# Mutating a nanobody against a STAS domain-containing protein

The nanobody covered a surface of helices and adjoining loops on a STAS domain-containing protein from a Nitrospinota bacterium. All structures and outcomes described here were predicted computationally, and real binding may differ.

Target sequence: MRIEIKKTGNVTVVELFGNIKTSDDYGLFKDTVDEMLKTGAINIILNCKEVHFINSSGLGRLILASKRVKENGGALKVTNLSDELMELFTFTMLDTKIQIYETEEEALKSFE

Starting nanobody: QVQLQESGGGLVEAGGSLRLSCLGSGLASRLSIMGWFRQAPGKEREFVASIFRKSGNTNYADSVKGRFTISRDNAKNTVYLQMSSLKPEDTAVYYCAGKRGRGPIVWGQGTQVTVSS

Structure prediction before any mutation:
């Protein structure tokens, strides 16, 4: 998995590339979130446009990250899920725990 | 209308195996994802496993990974859960579920699985 970060105002956009399925993937994601929280970046968008697969352990790590961001007074929001990933998120009821938007633009507006 | 009917639950000793079946009827062939949830007494209903109709992609809760296998027979509109190496902690009512796209989740009635020590 590869991660790219950009800032737009008070929002940090995390672009995820590839799959979230190995311990190295989970470690990279955790370290990225930890560093953002350490520096006060608490309004976070995960752009999943280039994410092709997430296993159940990966979903669990998203939930944990969302809870940690919320405990720090912020929000972690997800965008640009493929149709299959959107079905997975809603079937597992992850959409009741993490806010999901169709596009990065919509998620950016939600932080205004 | 879609209806889901579970079967195969029962009492089994720890370390044993069970196979649950979920038969879909009506418009069940339109469901794009199907799977299993479980609810133990006093706990919230939790995800167990899912399978996509088209891709065949599967997902498992960490607590069952390596012990449970989900599979499907699309011609019969049936989804199976093969449970192996069962533990007392697996004791719950198991619910079949499915959905199509962004539609609501359709639930079965549930089948009891009891794992004795």
């Amino acid at each position: 998995m590869r991660i790219e970060i950009k800032k737009t105002g008070n929002v940090t956009v995390v672009e995820l590339f590839g799959n979230i399925k190995t311990s190295d993937d989970y470690g990279l994601f955790k370290d990225t979130v930890d560093e953002m929280l350490k520096t006060g970046a608490i309004n976070i968008i995960l752009n999943c446009k280039e994410v092709h697969f997430i296993n159940s352990s990966g979903l669990g790590r998203l939930i944990l990250a969302s809870k940690r961001v919320k405990e720090n007074g912020g929000a972690l929001k997800v965008t640009n899920l493929s149709d299959e990933l959107m079905e997975l998120f809603t079937f597992t009821m992850l959409d009741t725990k993490i806010q999901i938007y169709e596009t990065e633009e919509e998620a950016l507006k939600s932080f205004e | 209308q879609v209806q889901l009917q579970e079967s195969g639950g029962g009492l089994v000793e720890a370390g044993g195996s069970l196979r649950l079946s979920c038969l879909g009827s009506g418009l069940a062939s339109r469901l794009s994802i199907m799977g299993w949830f479980r609810q133990a007494p006093g706990k919230e209903r939790e995800f167990v496993a899912s399978i996509f109709r088209k891709s065949g992609n599967t997902n498992y809760a960490d607590s069952v990974k390596g012990r449970f296998t989900i599979s499907r027979d699309n011609a019969k509109n049936t989804v199976y859960l093969q449970m192996s190496s069962l533990k007392p902690e697996d004791t719950a009512v198991y619910y079949c579920a499915g959905k199509r796209g962004r539609g609501p989740i359709v639930w079965g009635q549930g089948t009891q699985v009891t794992v004795s020590s």

In the starting complex, target residues Glu84, Glu87, Leu88 and Phe91 faced the binder from a helix, with Phe91 touching both the framework and the complementarity-determining regions (CDRs). The target segment from Phe53 to Ser57 lay beside CDR2 and the adjacent framework. Numbering is sequential along each chain and follows no antibody scheme; all mutations are in the binder.

## 1. G35Y/T58V

Gly35 in CDR1 grazed target Phe91, and Thr58 in CDR2 grazed target Phe53. The variant ranked far lower than the starting design, which remained the template for further mutation. It could not be placed reliably, so contacts do not reveal which mutation was responsible.

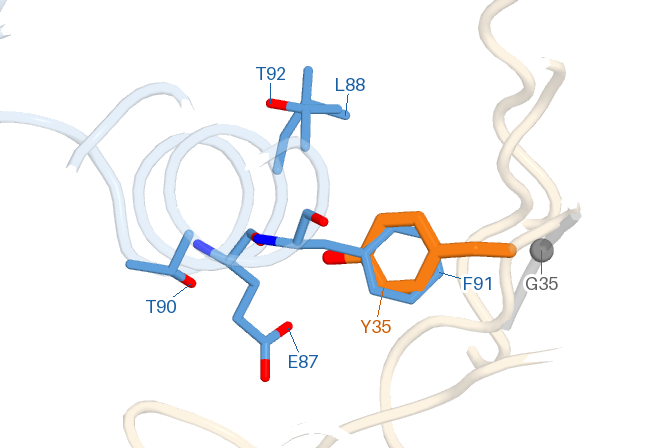
G35Y laid onto the earlier pose near target Leu88 and Phe91, with the old side chain gray, the new one orange and target residues blue. Each close-up shows one of several predicted models, with close polar atoms joined by dashes; the description keeps to bonds found in a majority of the models.

## 2. N59Y

Asn59 in CDR2 rested against target Leu88. With tyrosine the modelled interface improved, and this variant became the template. Tyr59 kept that contact, reached target Asn55 and hydrogen-bonded to the backbone of target Ile54. Its longer reach apparently outweighed the loss of hydrogen bonds to target Ser57 and Thr90.

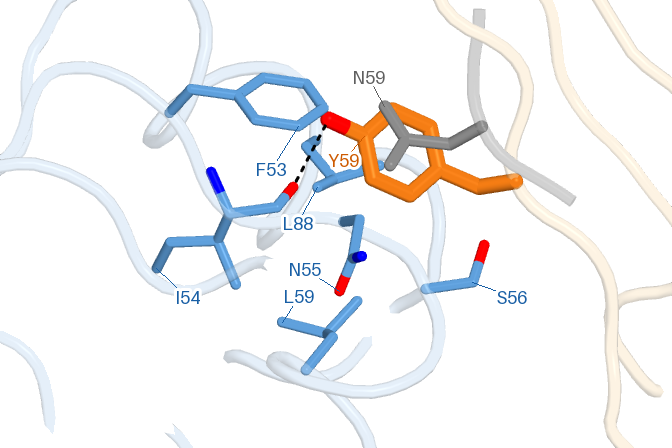
N59Y beside target Ile54, Asn55 and Leu88.

## 3. G35W

Tryptophan replaced Gly35, at the edge of target Phe91. The modelled interface deteriorated sharply. Trp35 contacted target Phe91 and Met93 and bonded to the Phe91 backbone, but the pose shifted, and binder Ser32, Ile33 and Phe37 lost contacts. The bulky ring probably did not fit the original arrangement.

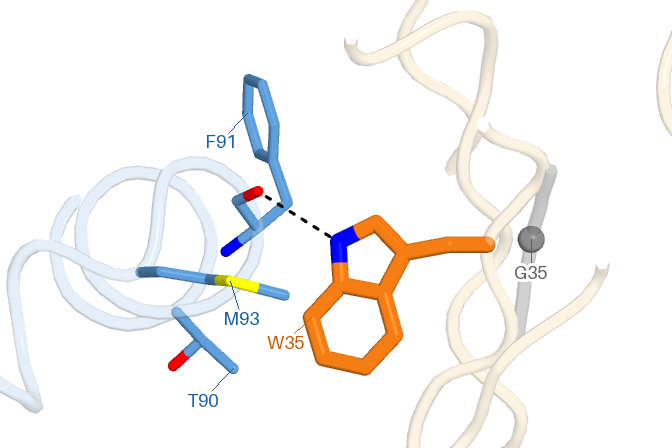
G35W near target Phe91 and Met93, with the old binder laid onto the new pose.

## 4. G98V/K99Y

In CDR3, Gly98 scarcely reached target Phe91, while Lys99 lay against it. The pair ranked worse. Tyr99 added contacts with target Glu87 and Thr90, but binder Gly101 lost its backbone bond to Glu87, and binder Arg102 its salt bridge to target Glu102. Either mutation may have disturbed the loop.

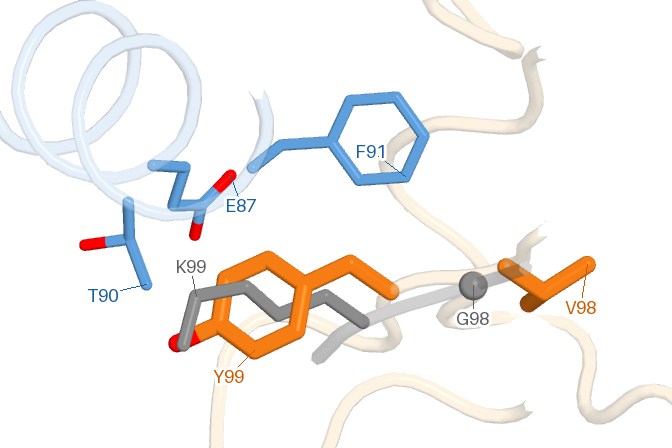
G98V/K99Y beside target Glu87, Thr90 and Phe91.

## 5. I33V/G98Q

Ile33 in CDR1 spanned target Leu88 and Phe91, and Gly98 made only marginal contact with the latter. This variant was inferior by the score. The shorter Val33 no longer reached Leu88, Gln98 added no contact, and binder Tyr59 switched its hydrogen bond from target Ile54 to Glu84. The mutations' separate effects were unresolved.

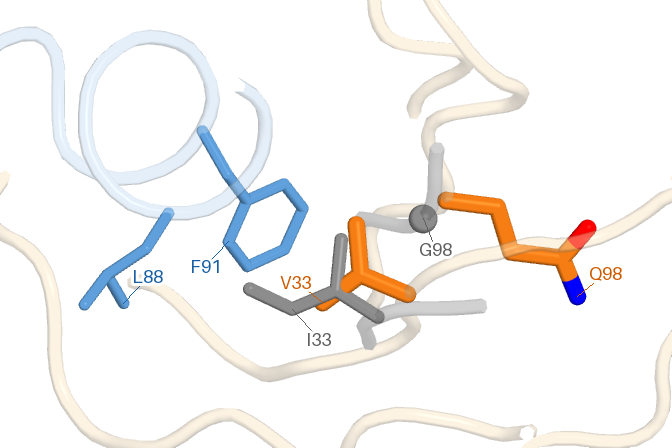
I33V/G98Q near target Leu88 and Phe91.

## 6. G35I/F52Y

Gly35 bordered target Phe91, while Phe52 in CDR2 covered target Glu84, Glu87 and Leu88. The variant ranked far worse and had no dependable pose. A role for Tyr52 cannot be excluded, but the other enlargements of Gly35 suggest crowding at that position.

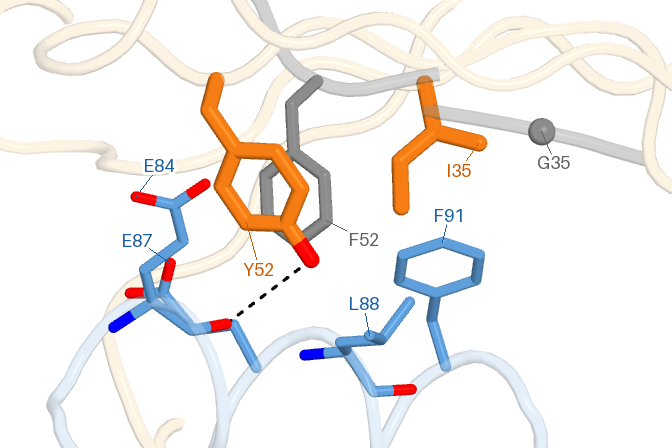
G35I/F52Y with target Glu84, Glu87, Leu88 and Phe91.

## 7. I105L

Ile105 in CDR3, which touched target Phe91, became its isomer leucine. The ranking was essentially unchanged, and the template kept isoleucine. Leu105 made the same contact, suggesting that either hydrophobic shape suited the ring.

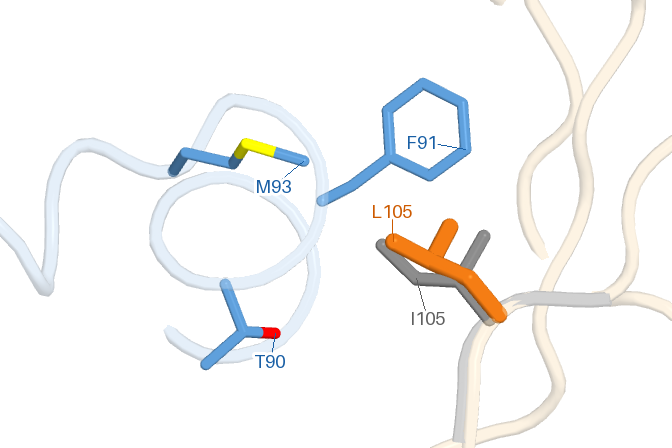
I105L near target Thr90, Phe91 and Met93.

## 8. S32T

Ser32 in CDR1 hydrogen-bonded to target Glu87. Threonine was expected neither to help nor to hurt and was not adopted. It preserved the bond, presumably through its own hydroxyl, although the bond from binder Gly101 to Glu87 disappeared.

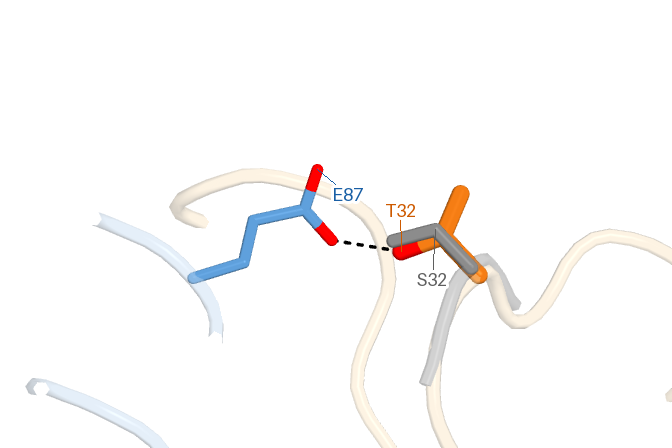
S32T beside target Glu87.

## 9. R102Q

Arg102 in CDR3 formed a salt bridge with target Glu102. The glutamine variant ranked about level with the template, which was retained. Gln102 hydrogen-bonded to target Thr90 instead, so the salt bridge was probably either minor or replaceable.

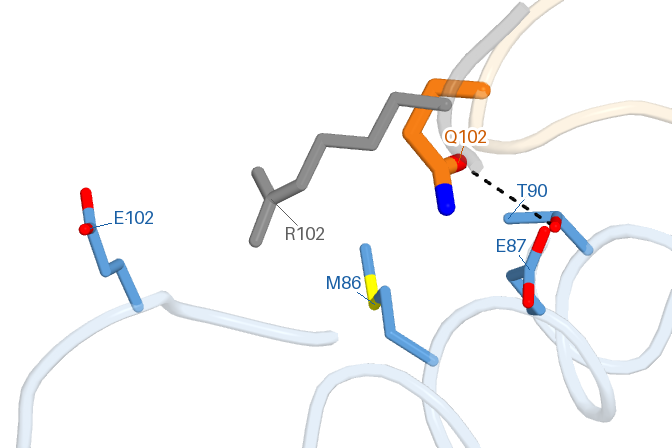
R102Q near target Thr90 and Glu102.

## 10. F52V/N57H

In CDR2, Phe52 lay across target Glu84, Glu87 and Leu88, while Asn57 touched target Phe53 and bonded to Glu84. The pair ranked higher and was carried forward. His57 stayed against Phe53, Val52 only skimmed Glu84, and the hydrogen bonds to Glu84 were lost. Binder Ile33 now reached target Glu87, and binder Tyr59 target Leu59, perhaps reflecting closer seating. Neither mutation can be credited alone.

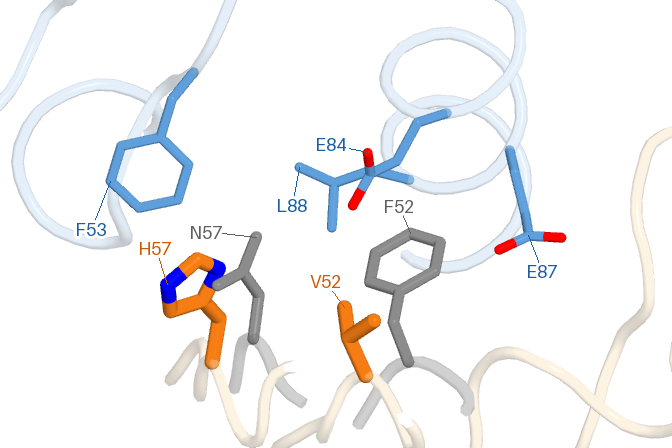
F52V/N57H with target Phe53, Glu84, Glu87 and Leu88.

## 11. H57N/Y59N

His57, against target Phe53, and Tyr59, bonded to target Ile54, both reverted to asparagine. The modelled interface deteriorated greatly. Hydrogen bonds to target Glu84 returned, and Asn59 bonded to the backbone of target Ser56, but it reached neither Ile54 nor Leu59 of the target. The added polar contacts seemingly could not replace those of tyrosine.

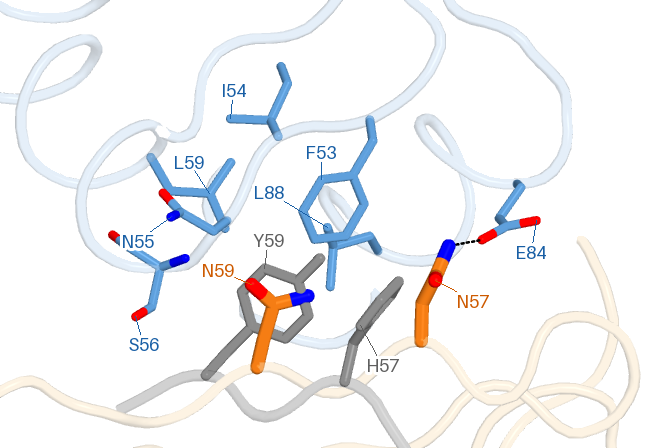
H57N/Y59N near target Phe53, Ile54, Ser56 and Glu84.

## 12. S50G

Ser50 in CDR2 sat against target Phe91. Removing its side chain gave a variant that was superior by the score and became the template. Gly50 hardly touched Phe91, but binder Phe47 regained its contact with that ring, while binder Ile33 lost target Leu88. Clearing a polar group may have let the aromatic rings meet.

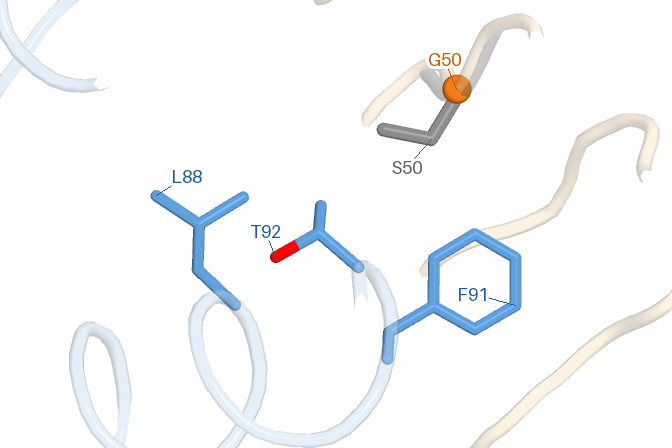
S50G beside target Leu88, Phe91 and Thr92.

## 13. Y59I

Tyr59 bonded to the target's Ile54 backbone and contacted its Asn55, Ser56, Leu59 and Leu88. Isoleucine was expected to hurt badly. It kept the packing partners but not the bond, and a new bond from binder His57 to Ile54 did not compensate. Hydrophobic contact alone appeared insufficient.

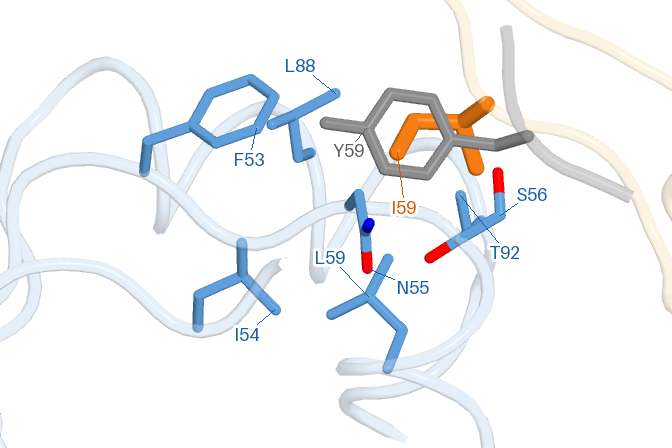
Y59I among target Ile54, Asn55, Leu59 and Leu88.

## 14. S32D

Aspartate replaced Ser32, the hydrogen-bond partner of target Glu87. The ranking hardly moved, and serine stayed. Asp32 touched Glu87, bringing like charges together, while binder Ile33 regained target Leu88 and binder Trp107 lost target Met93. These contacts do not clearly explain the tolerance.

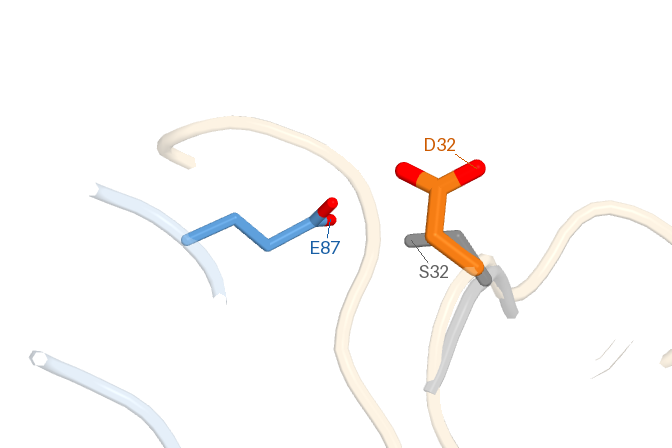
S32D beside target Glu87.

## 15. Y59K

Tyr59, which linked the target's Ile54 backbone with its Leu59 and Leu88, became lysine. The variant ranked far lower, and its pose was uncertain. A flexible, charged side chain was plausibly a poor substitute for a ring beside leucines.

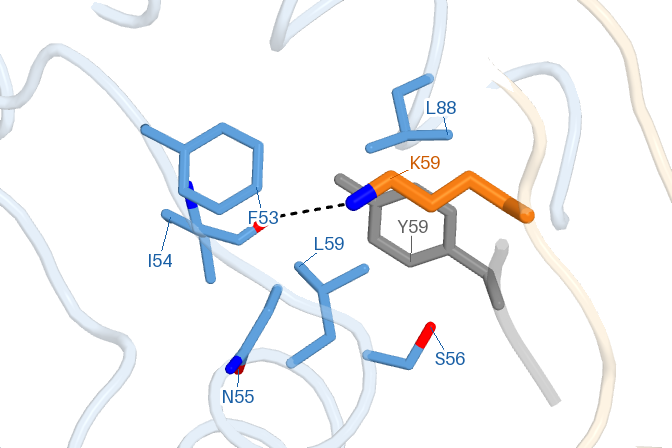
Y59K with target Ile54, Leu59 and Leu88.

## 16. G98A

Gly98, on the fringe of target Phe91, received a methyl group. The modelled interface neither improved nor deteriorated appreciably, and glycine was kept. Contacts were unchanged, suggesting room for a small side chain but no benefit from it.

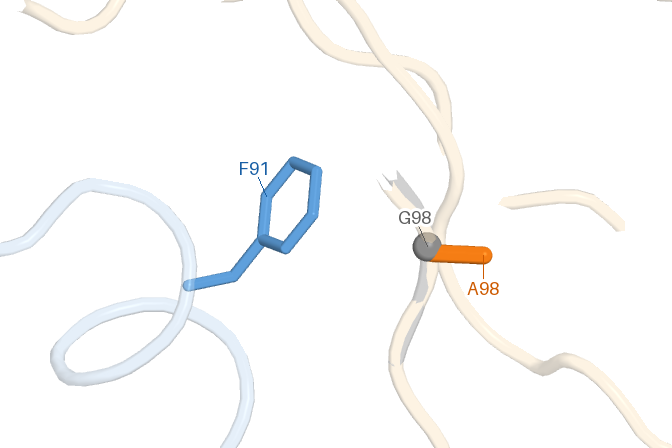
G98A near target Phe91.

## 17. G98D

The same glycine, still just brushing target Phe91, became aspartate. This variant ranked much worse. Asp98 gained no contact; binder Ser32 lost its bond to target Glu87 and binder Trp107 left target Met93, despite some new packing elsewhere. Since alanine was tolerated, charge or size was a likelier cause than a strict need for glycine.

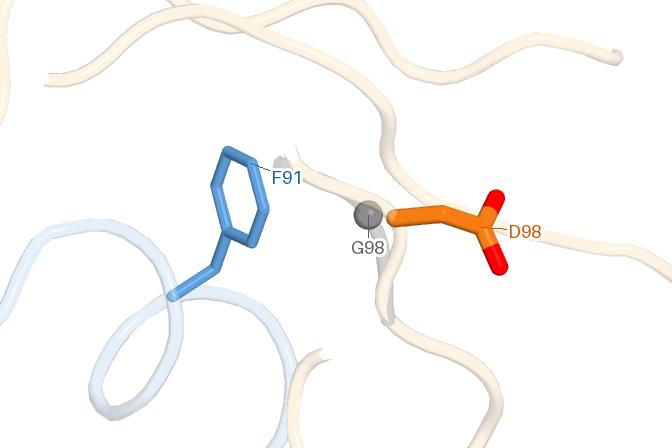
G98D near target Phe91.

## 18. Y59F

This mutation removed the hydroxyl through which Tyr59 bonded to the backbone of target Ile54. The variant ranked lower. Phe59 preserved contacts with target Asn55, Ser56, Leu59 and Leu88, pointing to the missing bond as the cause. The penalty was milder than for isoleucine or lysine, so the ring probably contributed too.

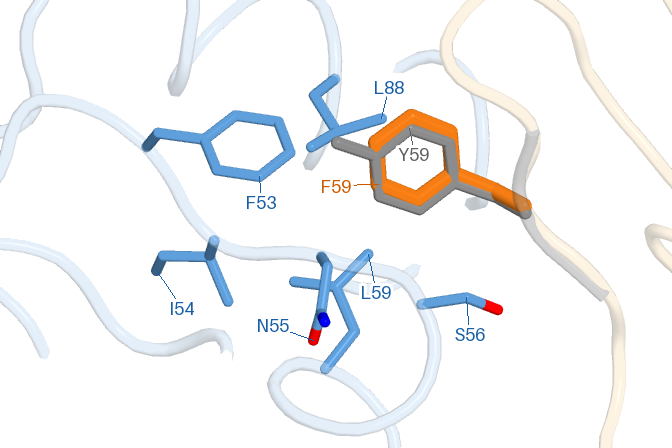
Y59F among target Ile54, Asn55, Leu59 and Leu88.

## The final design and the target's preferences

The best design carried S50G/F52V/N57H/N59Y. It ranked far higher than the starting nanobody, and its interface was predicted with confidence.

Final sequence: QVQLQESGGGLVEAGGSLRLSCLGSGLASRLSIMGWFRQAPGKEREFVAGIVRKSGHTYYADSVKGRFTISRDNAKNTVYLQMSSLKPEDTAVYYCAGKRGRGPIVWGQGTQVTVSS

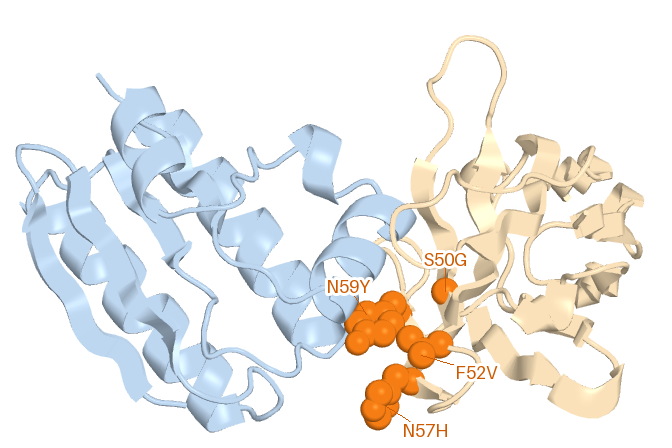
The final complex, with the target pale blue, the binder pale orange and side chains that differ from the start as orange spheres.

The predictions favored tyrosine at binder position 59, with a ring against target Leu59 and Leu88 and a hydroxyl for the target's Ile54 backbone. They also favored a largely hydrophobic enclosure for target Phe91, formed by binder Ile33, Phe37, Phe47, Ala97, Lys99 and Ile105, with space apparently left by glycine at 35 and 50 and glycine or alanine at 98. Binder Val52 and His57 were favored as a pair, even without hydrogen bonds to target Glu84, while binder positions 32, 102 and 105 tolerated the substitutions tried. The changes to avoid, according to the predictions, were bulk at 35, aspartate and possibly other larger residues at 98, and loss of either the ring or the hydroxyl of Tyr59.